# Editing a nanobody against a fungal NAD(P)-binding protein

The target is an NAD(P)-binding domain-containing protein from leotiomyceta.

Target sequence: MASLRVLIFGGNGGIGQLIVDSMLTRSWHVTSVIRDSRQKADALRLGPKKGPKADILVCDLARMKDEDASKILTQVKPNYVVFAAGSMTNVNAVDRDAAKKIIKAAVSTLEVTKFLMISFPASRRKKAPWWDNTDYQAFLDETRAYPEIAEAKLNADEYLVAMAKQRNDESPDSFQAISLRPSWLSNAPSGRVHLGKTKFSGRVSRADVAAVAVSLLSRSDASGWFDLVDGSDDVESAVNNAVQNNLNSIHGEDLEQMYCKVR

Starting nanobody, numbered sequentially along its chain: QVQLVESGGGSVQAGGSLRLSCAASGVTEELAVMGWFRQAPGKQREFVAAIFGSDGSTYYADSVKGRFTITRDNAKNTMYLQMDSLKPEDTAVYYCNAASLSDDAGFEQYWGQGTQVTVSS

In silico complex, binder last:
């Protein structure tokens, strides 16, 4: 197998560290982008004790420019890009603008064949067709409580959909775009999950989010939006079921509206 | 571990006022947003109001706009809900809610134990 190169933004975050650790355990080559050089020691502890370590880049995503994203992609030339960064107090700069700059750079880099972004279930405009009234009321309450977070993440999610379509229209089947959409996080040990078209309300451990992320990245057939909560399935079964049965939680959204934003 | 403690609940006549407080302790990262939810007997918990710590932006449920005001004292990690022109329909257990700041793309949230507000006609 050729050396697999993965670039991860937010690699020193709670989810990001677990994703980096899992990828290094699989002997993938990892470049991890961290916010601050003071985080380097923690970032270098990741992975097996006698195994590969991540290459580290320092970039404050809140201050990222278009040319910064392009430079990083050109320098690293990754096969996969992961966006696991977030900033509740800086959602427009990080979760929206940096994400979009990185998506644009990734789509323009032909070596990149997969993009996975951590989002959340409230990142949508319409009631999901599989929700009951309790789910829909919870969605309305969450978007009213966190409107700036919801809009920032949705803007990035829709941009990824549109840019992936543009890339795949020009070069068919060249780009897998994944939005992994966990519910409220916990630090519980890895457990059981439900993936795809789930209930709106729930919790999920960071360990399970990371395991699902790496499992989705390992597939050649995973694309779309995948909601994630605690459930009854082991991770591999949940991922296989969600992909094979097309449990894409983008269903119910207006795709043409998303595509128009980049034309 | 973040703990949220509500106070200031009680009984009041319709048209009256109450002020709720929520004190946060055990905070190791800044609380990015704090808010209030309420639950009347036999109903689902519903959003009331929220305030962001970074810029002080506020958001309200339609049913309370113009009557309730949320404020925050960042130095004390304490949030307040001023409730004016109270109606019997405002009778509920009021819960403090917060989400912590993290470098994650995802979020954790915390809940208080609730404080009873009773508005009699």
């Amino acid at each position: 197998m050729a050396s697999l190169r993965v670039l991860i933004f937010g690699g020193n975050g709670g989810i990001g560290q677990l994703i980096v650790d899992s990828m290094l355990t699989r002997s993938w080559h990892v470049t991890s982008v961290i916010r601050d050089s003071r985080q380097k020691a923690d970032a270098l502890r990741l992975g097996p004790k006698k195994g590969p370590k991540a290459d580290i880049l320092v970039c404050d995503l809140a201050r990222m420019k278009d040319e910064d994203a392009s430079k990083i992609l050109t320098q690293v030339k990754p096969n996969y890009v992961v966006f696991a960064a977030g900033s509740m107090t800086n959602v427009n700069a990080v979760d929206r603008d940096a994400a979009k700059k990185i998506i644009k750079a990734a789509v323009s880099t032909l070596e990149v064949t997969k993009f996975l972004m951590i989002s959340f279930p409230a990142s949508r405009r319409k009631k999901a067709p599989w929700w009951d009234n309790t789910d829909y009321q919870a969605f309305l309450d969450e978007t009213r409580a966190y409107p700036e977070i919801a809009e920032a993440k949705l803007n990035a999610d829709e941009y990824l959909v549109a840019m992936a379509k543009q890339r795949n229209d020009e070069s068919p089947d060249s780009f897998q775009a994944i939005s992994l959409r966990p519910s409220w996080l916990s630090n519980a040990p890895s457990g059981r999950v439900h993936l795809g078209k789930t209930k709106f309300s729930g919790r999920v451990s960071r360990a399970d989010v990371a395991a699902v992320a790496v499992s989705l990245l390992s597939r050649s057939d995973a694309s779309g939006w995948f909601d994630l909560v605690d459930g009854s399935d082991d991770v591999e079964s949940a991922v296989n079921n969600a992909v094979q049965n097309n449990l894409n939680s983008i269903h119910g959204e207006d795709l043409e509206q998303m595509y128009c934003k980049v034309r | 571990q973040v703990q949220l403690v509500e106070s200031g609940g009680g009984s009041v006549q319709a048209g009256g006022s109450l002020r709720l407080s929520c004190a946060a302790s055990g905070v190791t990262e800044e609380l990015a947003v704090m808010g209030w939810f309420r639950q009347a007997p036999g109903k689902q918990r519903e959003f009331v109001a929220a305030i962001f710590g970074s810029d002080g932006s506020t958001y309200y449920a339609d049913s309370v706009k113009g009557r309730f005001t949320i404020t925050r004292d960042n130095a004390k990690n304490t949030m307040y809900l001023q409730m004016d022109s109270l109606k019997p329909e405002d009778t509920a257990v009021y819960y403090c809610n917060a989400a912590s700041l993290s470098d994650d793309a995802g979020f954790e949230q915390y809940w208080g134990q609730g404080t009873q507000v009773t508005v009699s006609s």

All structures and changes in binding described here are computed predictions, not measurements.

Round 1. Is complex formation with the target favoured or disfavoured by the binder edit D104Y? Result: Predicted to be strongly disfavoured. In the binder's CDR3 loop, D104 hydrogen-bonds to the backbone of target G14 and I15 and forms a salt bridge with target R206. The variant cannot be placed reliably on the target, perhaps because tyrosine is too bulky for this site. The starting design remains the baseline.

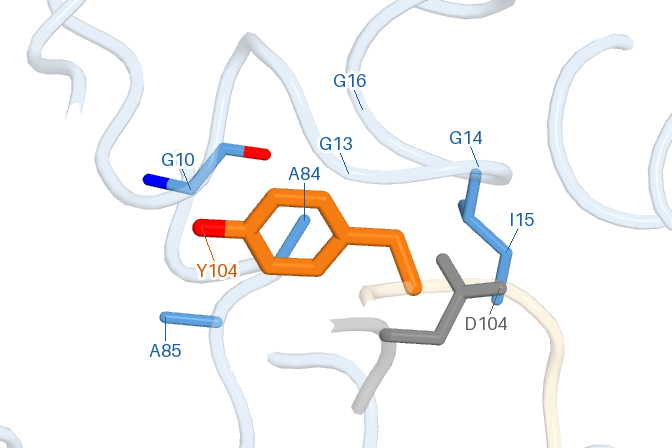
D104Y overlaid on the baseline pose near target G14 and I15, with the old side chain gray, the new one orange and target residues blue. Only one of the repeated predictions is pictured each time, with dashes for its possible hydrogen bonds; the text follows the consensus of the predictions, so the two can differ.

Round 2. Are N97H and F107Q, both in CDR3, likely to make the binder stickier toward the target? Result: No, it is predicted to be far less sticky. Binder N97 hydrogen-bonds to target Y146, while binder F107 nestles among target M88, I149, K153 and W184. No dependable model of the new complex emerges. Polar glutamine probably suits that largely hydrophobic pocket poorly, but either edit could be responsible. Both are dropped.

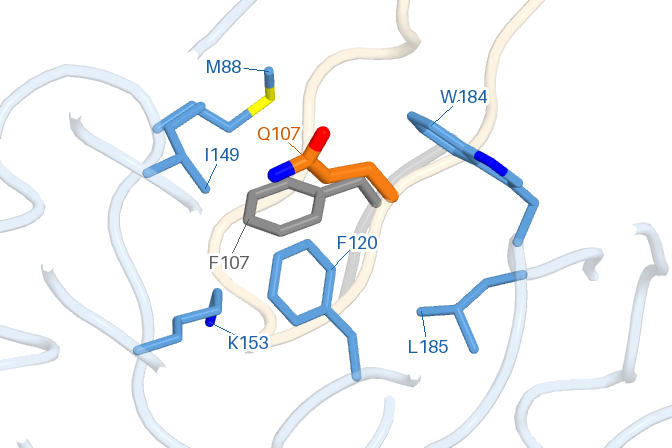
F107Q among target M88, F120, I149, K153 and W184.

Round 3. Assume L101R and Q109R are introduced in CDR3. Is binding predicted to drop? Result: No, it is predicted to rise. Where L101 rests against target T89, R101 forms a salt bridge with target D95 and hydrogen-bonds to the backbone of target S87, despite the target's positive K153 nearby. Binder R109 keeps glutamine's contact with target W184 and adds a salt bridge to target E142. Charge pairing may explain the gain, though neither edit is tested alone. Both enter the baseline.

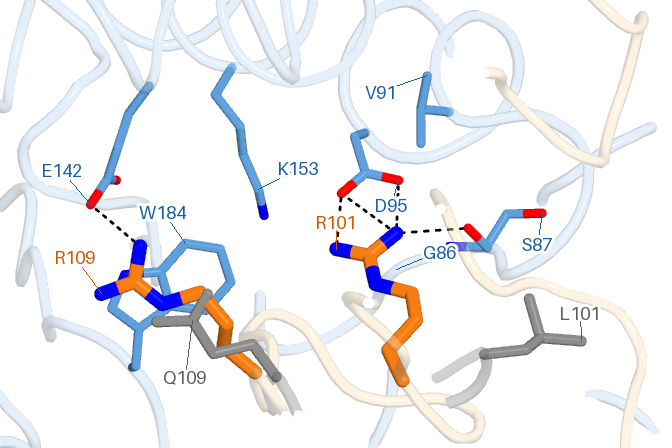
L101R and Q109R with target S87, D95, E142 and W184.

Round 4. Do S54T in CDR2 and R109K in CDR3 favour or disfavour complex formation? Result: They are predicted to disfavour it heavily. Binder T54 sits more snugly against target T89 than serine does. Binder K109 stays on target W184 but lacks arginine's salt bridge to target E142. These modest changes do not clearly account for so large a loss. The baseline stands.

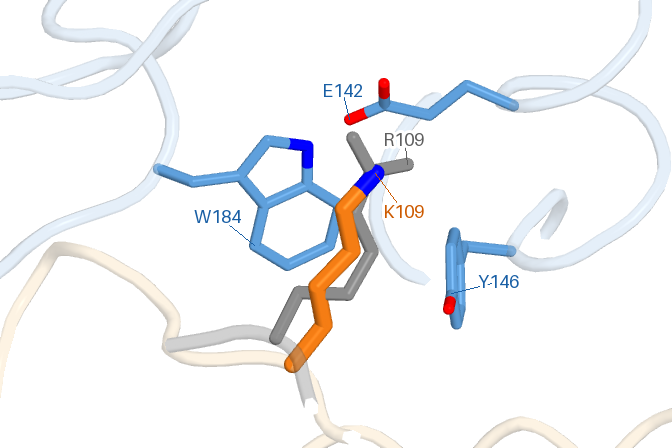
R109K beside target E142, Y146 and W184.

Round 5. Is F52Y, in CDR2, likely to make the binder stickier? Result: Yes, it is predicted to be stickier. The ring still lies against target Y146, P147 and E148, and tyrosine adds a hydrogen bond to the E148 backbone. In the binder's framework, Q44 gains contact with target T134, and the F47 backbone bonds to target D141. The benefit plausibly comes from adding a hydroxyl while preserving aromatic packing. F52Y is carried forward.

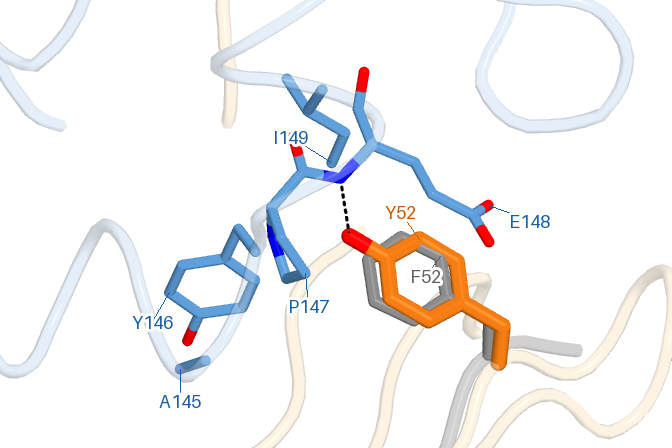
F52Y against target Y146, P147 and E148.

Round 6. Assume D104Y and E108G are made together in CDR3. Is binding predicted to drop? Result: Yes, it is predicted to drop sharply. Binder D104 and E108 both pair with the positive charge of target R206, and neither replacement can form a salt bridge. The variant's placement is uncertain. Since D104Y is similarly damaging alone, this says little about E108G. Neither is kept.

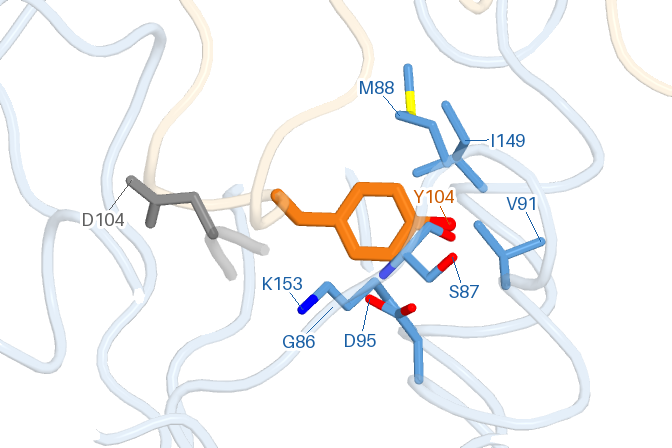
D104Y overlaid on the baseline pose, with target G86, S87, M88, D95 and K153.

Round 7. Is complex formation favoured or disfavoured by E30S in CDR1 with A99V in CDR3? Result: Favoured, by prediction. Binder E30 has no stable contact, whereas S30 grazes target M88. Binder V99 meets target Y146 and W184, just as alanine does. Its larger nonpolar side chain may fill the space beside those rings better, but the two edits' effects cannot be separated. Both join the baseline.

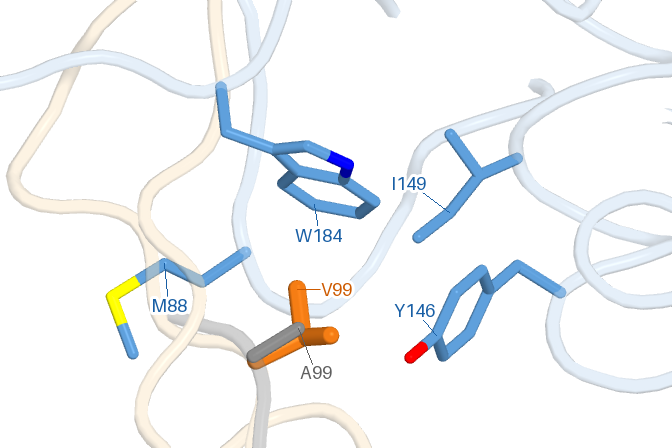
A99V near target Y146 and W184.

Round 8. Are E29S in CDR1 and V99P and A105L in CDR3 likely to make the binder stickier? Result: No, it is expected to be much less sticky. Binder E29 only brushes target M88, but V99 leans on target Y146 and W184, and A105 tucks against target A84, A85 and I118. The new contacts cannot be modelled with confidence. Proline might distort the loop, or leucine might crowd its site. The baseline is unchanged.

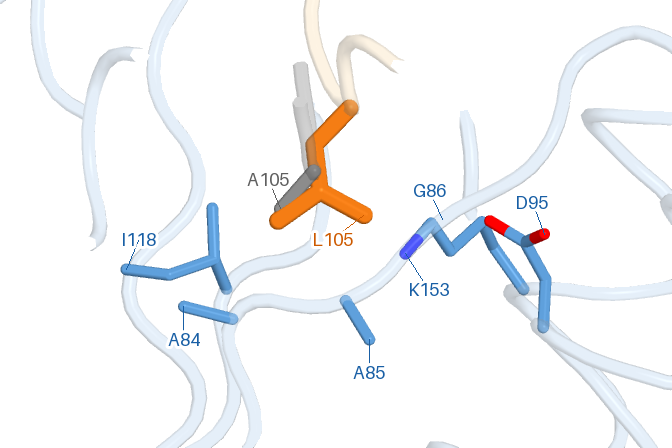
A105L beside target A84, A85, I118 and K153.

Round 9. Assume E29N, Y52H and N97K are introduced, one in each CDR. Is binding predicted to drop? Result: Yes, it is predicted to drop. Binder H52 bonds to the backbone of target A145 but gives up tyrosine's contacts with target P147 and E148. Binder K97 trades a hydrogen bond to target Y146 for a salt bridge to target E142, which binder R109 loses. Binder N29 makes no lasting contact. Lost ring packing and competition for one acid are both plausible costs. All three edits are discarded.

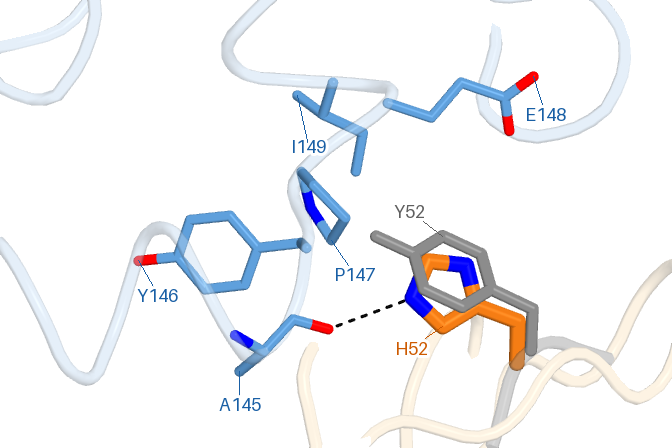
Y52H with target A145, P147 and E148.

Round 10. Do Y59W in CDR2 and F107L in CDR3 favour or disfavour complex formation? Result: They are computed to disfavour it strongly. Binder W59 touches target P147 and E148 but lacks tyrosine's hydrogen bond to the latter. Binder L107 retains contact with target F120, I149 and W184 but no longer reaches target K153. The missing hydroxyl, a less well filled pocket or both could be to blame. The baseline holds.

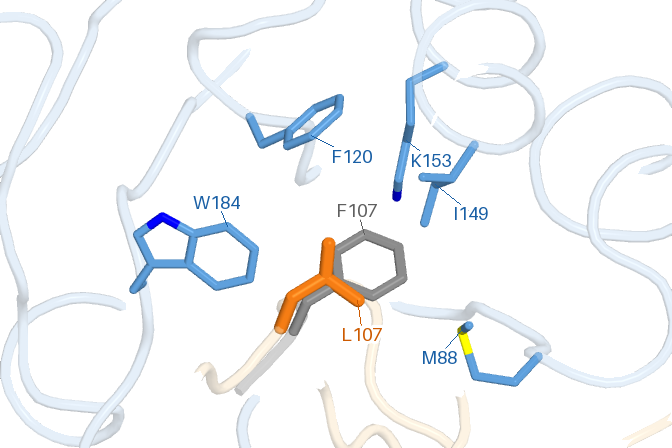
F107L among target F120, I149, K153 and W184.

Round 11. Is E108Y, in CDR3, likely to make the binder stickier? Result: No, predicted binding is about the same. Glutamate's salt bridge with target R206 gives way to hydrogen bonds with target N187 and R206, and the ring extends along target L185, S186 and N187. These contacts appear to offset the lost charge pair. The baseline keeps E108.

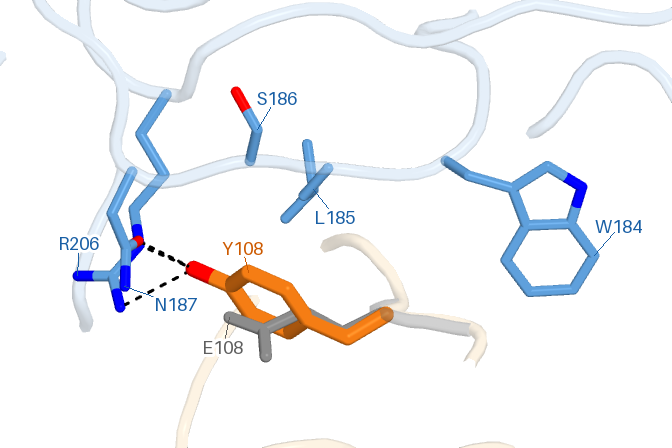
E108Y alongside target L185, S186, N187 and R206.

Round 12. Assume CDR3 receives S102I and R109Q. Is binding predicted to drop? Result: No, it is predicted to stay roughly level. Binder I102 loses only serine's faint contacts with target G14 and R206. Binder Q109 forgoes the salt bridge to target E142 but hydrogen-bonds to target Y146 and W184 and, through its own backbone, to target R203. That bridge therefore seems replaceable, hinting that L101R matters more in round 3. Neither edit is adopted.

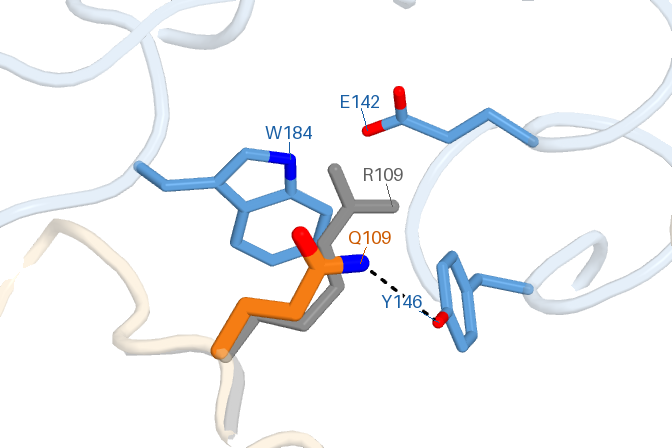
R109Q near target E142, Y146 and W184.

Round 13. Is complex formation favoured or disfavoured by Y52F in CDR2 with R109K in CDR3? Result: Predicted to be disfavoured. Binder F52 keeps the ring contacts but cannot hydrogen-bond to the backbone of target E148. This time binder K109 preserves both the bridge to target E142 and the contact with target W184. The lost hydroxyl fits round 5 as an explanation, although lysine may contribute. The baseline retains Y52 and R109.

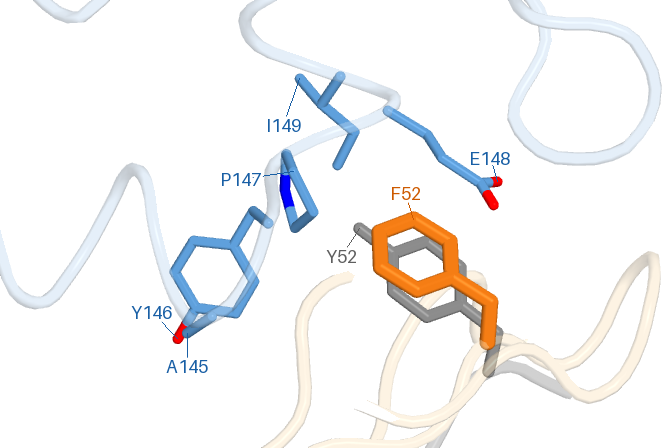
Y52F against target Y146, P147 and E148.

Round 14. Are E29M and A32M in CDR1, with D104T in CDR3, likely to make the binder stickier? Result: No, little change is predicted. Neither methionine engages the target much. Binder T104 exchanges aspartate's contacts with target G14, I15 and R206 for packing against target A85 and hydrogen bonds to the backbone of target A84 and G86. Binder A105 and F107 lose touch with target K153. A compact polar residue at 104 can apparently find compensating partners. The baseline stays.

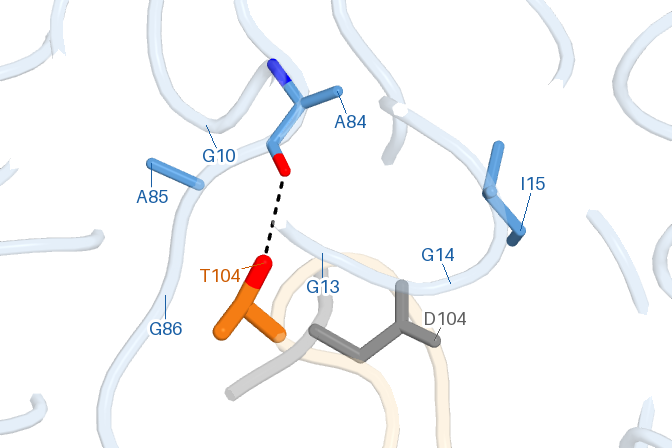
D104T with target G14, I15, A84, A85 and G86.

Round 15. Assume E29D and L31I are introduced in CDR1, and G53I in CDR2. Is binding predicted to drop? Result: No, it is predicted to rise. Binder D29 skims target M88, as glutamate does, and binder I31 now does so too. Binder position 53 has no steady contact before or after, and binder Q44 loses one with target Q137. The contacts do not explain the gain. All three edits enter the baseline.

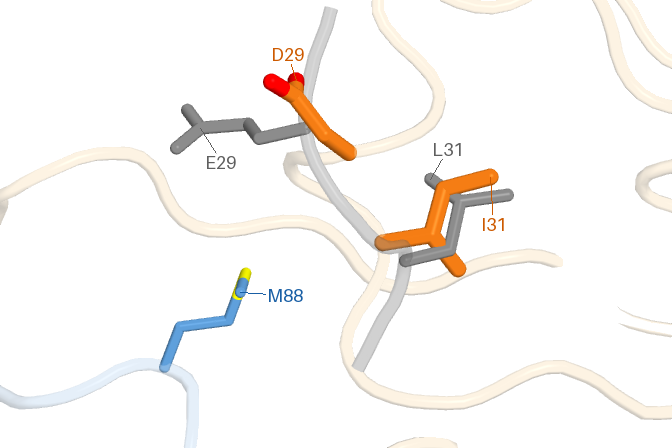
E29D and L31I near target M88.

Round 16. Do D29E and A32L in CDR1, with E108S in CDR3, favour or disfavour complex formation? Result: Neither; predicted formation is essentially unaffected. Binder E29 drifts from target M88, while binder L32, S30 and D103 settle against it. Binder S108 loses the salt bridge to target R206 and most contact with target L185. Gains and losses may cancel. The baseline is retained.

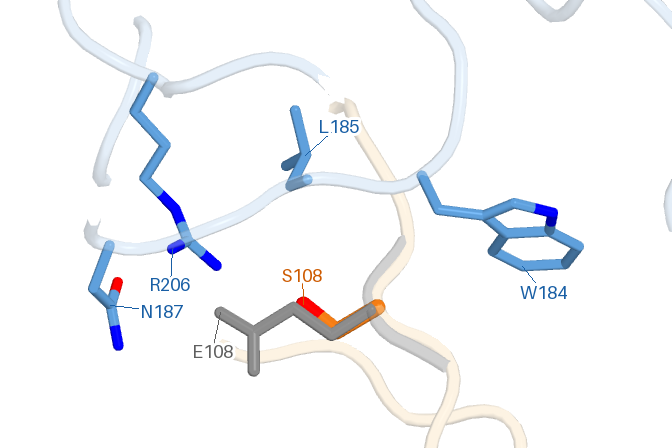
E108S beside target W184, L185 and R206.

Round 17. Are D55N in CDR2 and D103H and A105W in CDR3 likely to make the binder stickier? Result: No, it is predicted to be far less sticky. Binder N55 replaces a like-charge encounter with target E148 by a hydrogen bond. Binder H103 bonds to target R35 instead of G14 and Q39. Binder W105 extends alanine's packing to target A85, D95, S119 and K153, but loses its backbone hydrogen bond to K153. Binder framework residue F37 also leaves target A145 and Y146, so tryptophan's bulk may shift the binder, though no edit is isolated. None is kept.

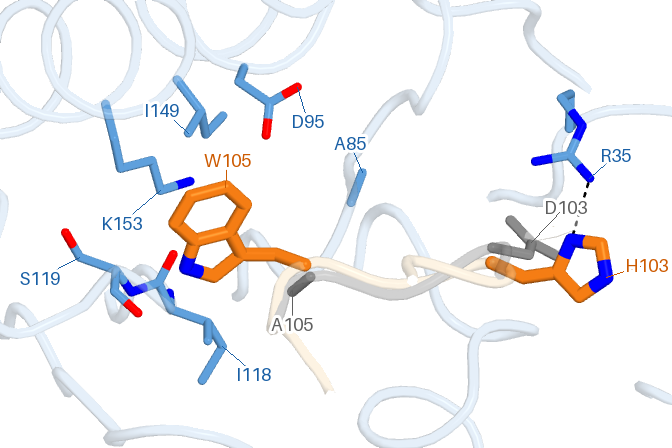
A105W and D103H with target R35, A85, D95, I118 and K153.

The best design is the baseline from round 15, predicted to bind far better than the start. It carries E29D, E30S, L31I, F52Y, G53I, A99V, L101R and Q109R.

Final sequence: QVQLVESGGGSVQAGGSLRLSCAASGVTDSIAVMGWFRQAPGKQREFVAAIYISDGSTYYADSVKGRFTITRDNAKNTMYLQMDSLKPEDTAVYYCNAVSRSDDAGFERYWGQGTQVTVSS

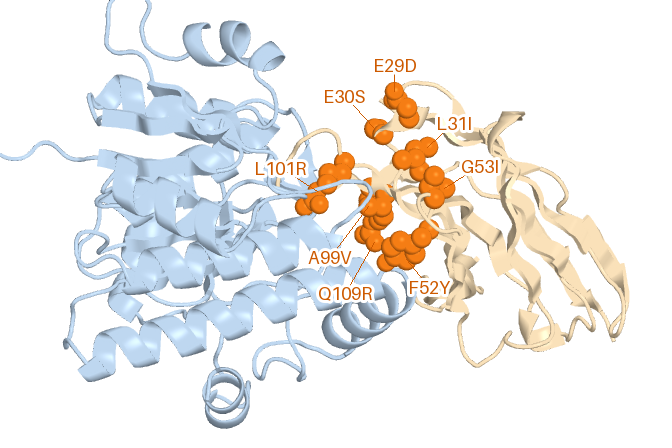
The final complex, with the target pale blue, the binder pale orange and side chains that differ from the start as orange spheres.

The predictions favour a binder whose CDR3 combines close nonpolar packing with well-placed polar groups. That means an aromatic F107 against target F120, I149 and W184, a modest hydrophobe such as V99 beside target Y146, and a positive R101 reaching target D95. In CDR2, they favour tyrosines at 52 and 59 that rest on target P147 and hydrogen-bond to target E148. Of these preferences, only Y52 is established by a single edit.

Some charge pairs look negotiable, since designs with T104, Y108, S108 or Q109 hold level in predicted binding while making other contacts. The predictions argue most directly against tyrosine at binder position 104. With less certainty, because the edits come in groups, they also discourage large residues at 105, proline at 99, lysine at 109 and the replacements tried for N97, Y59 and F107.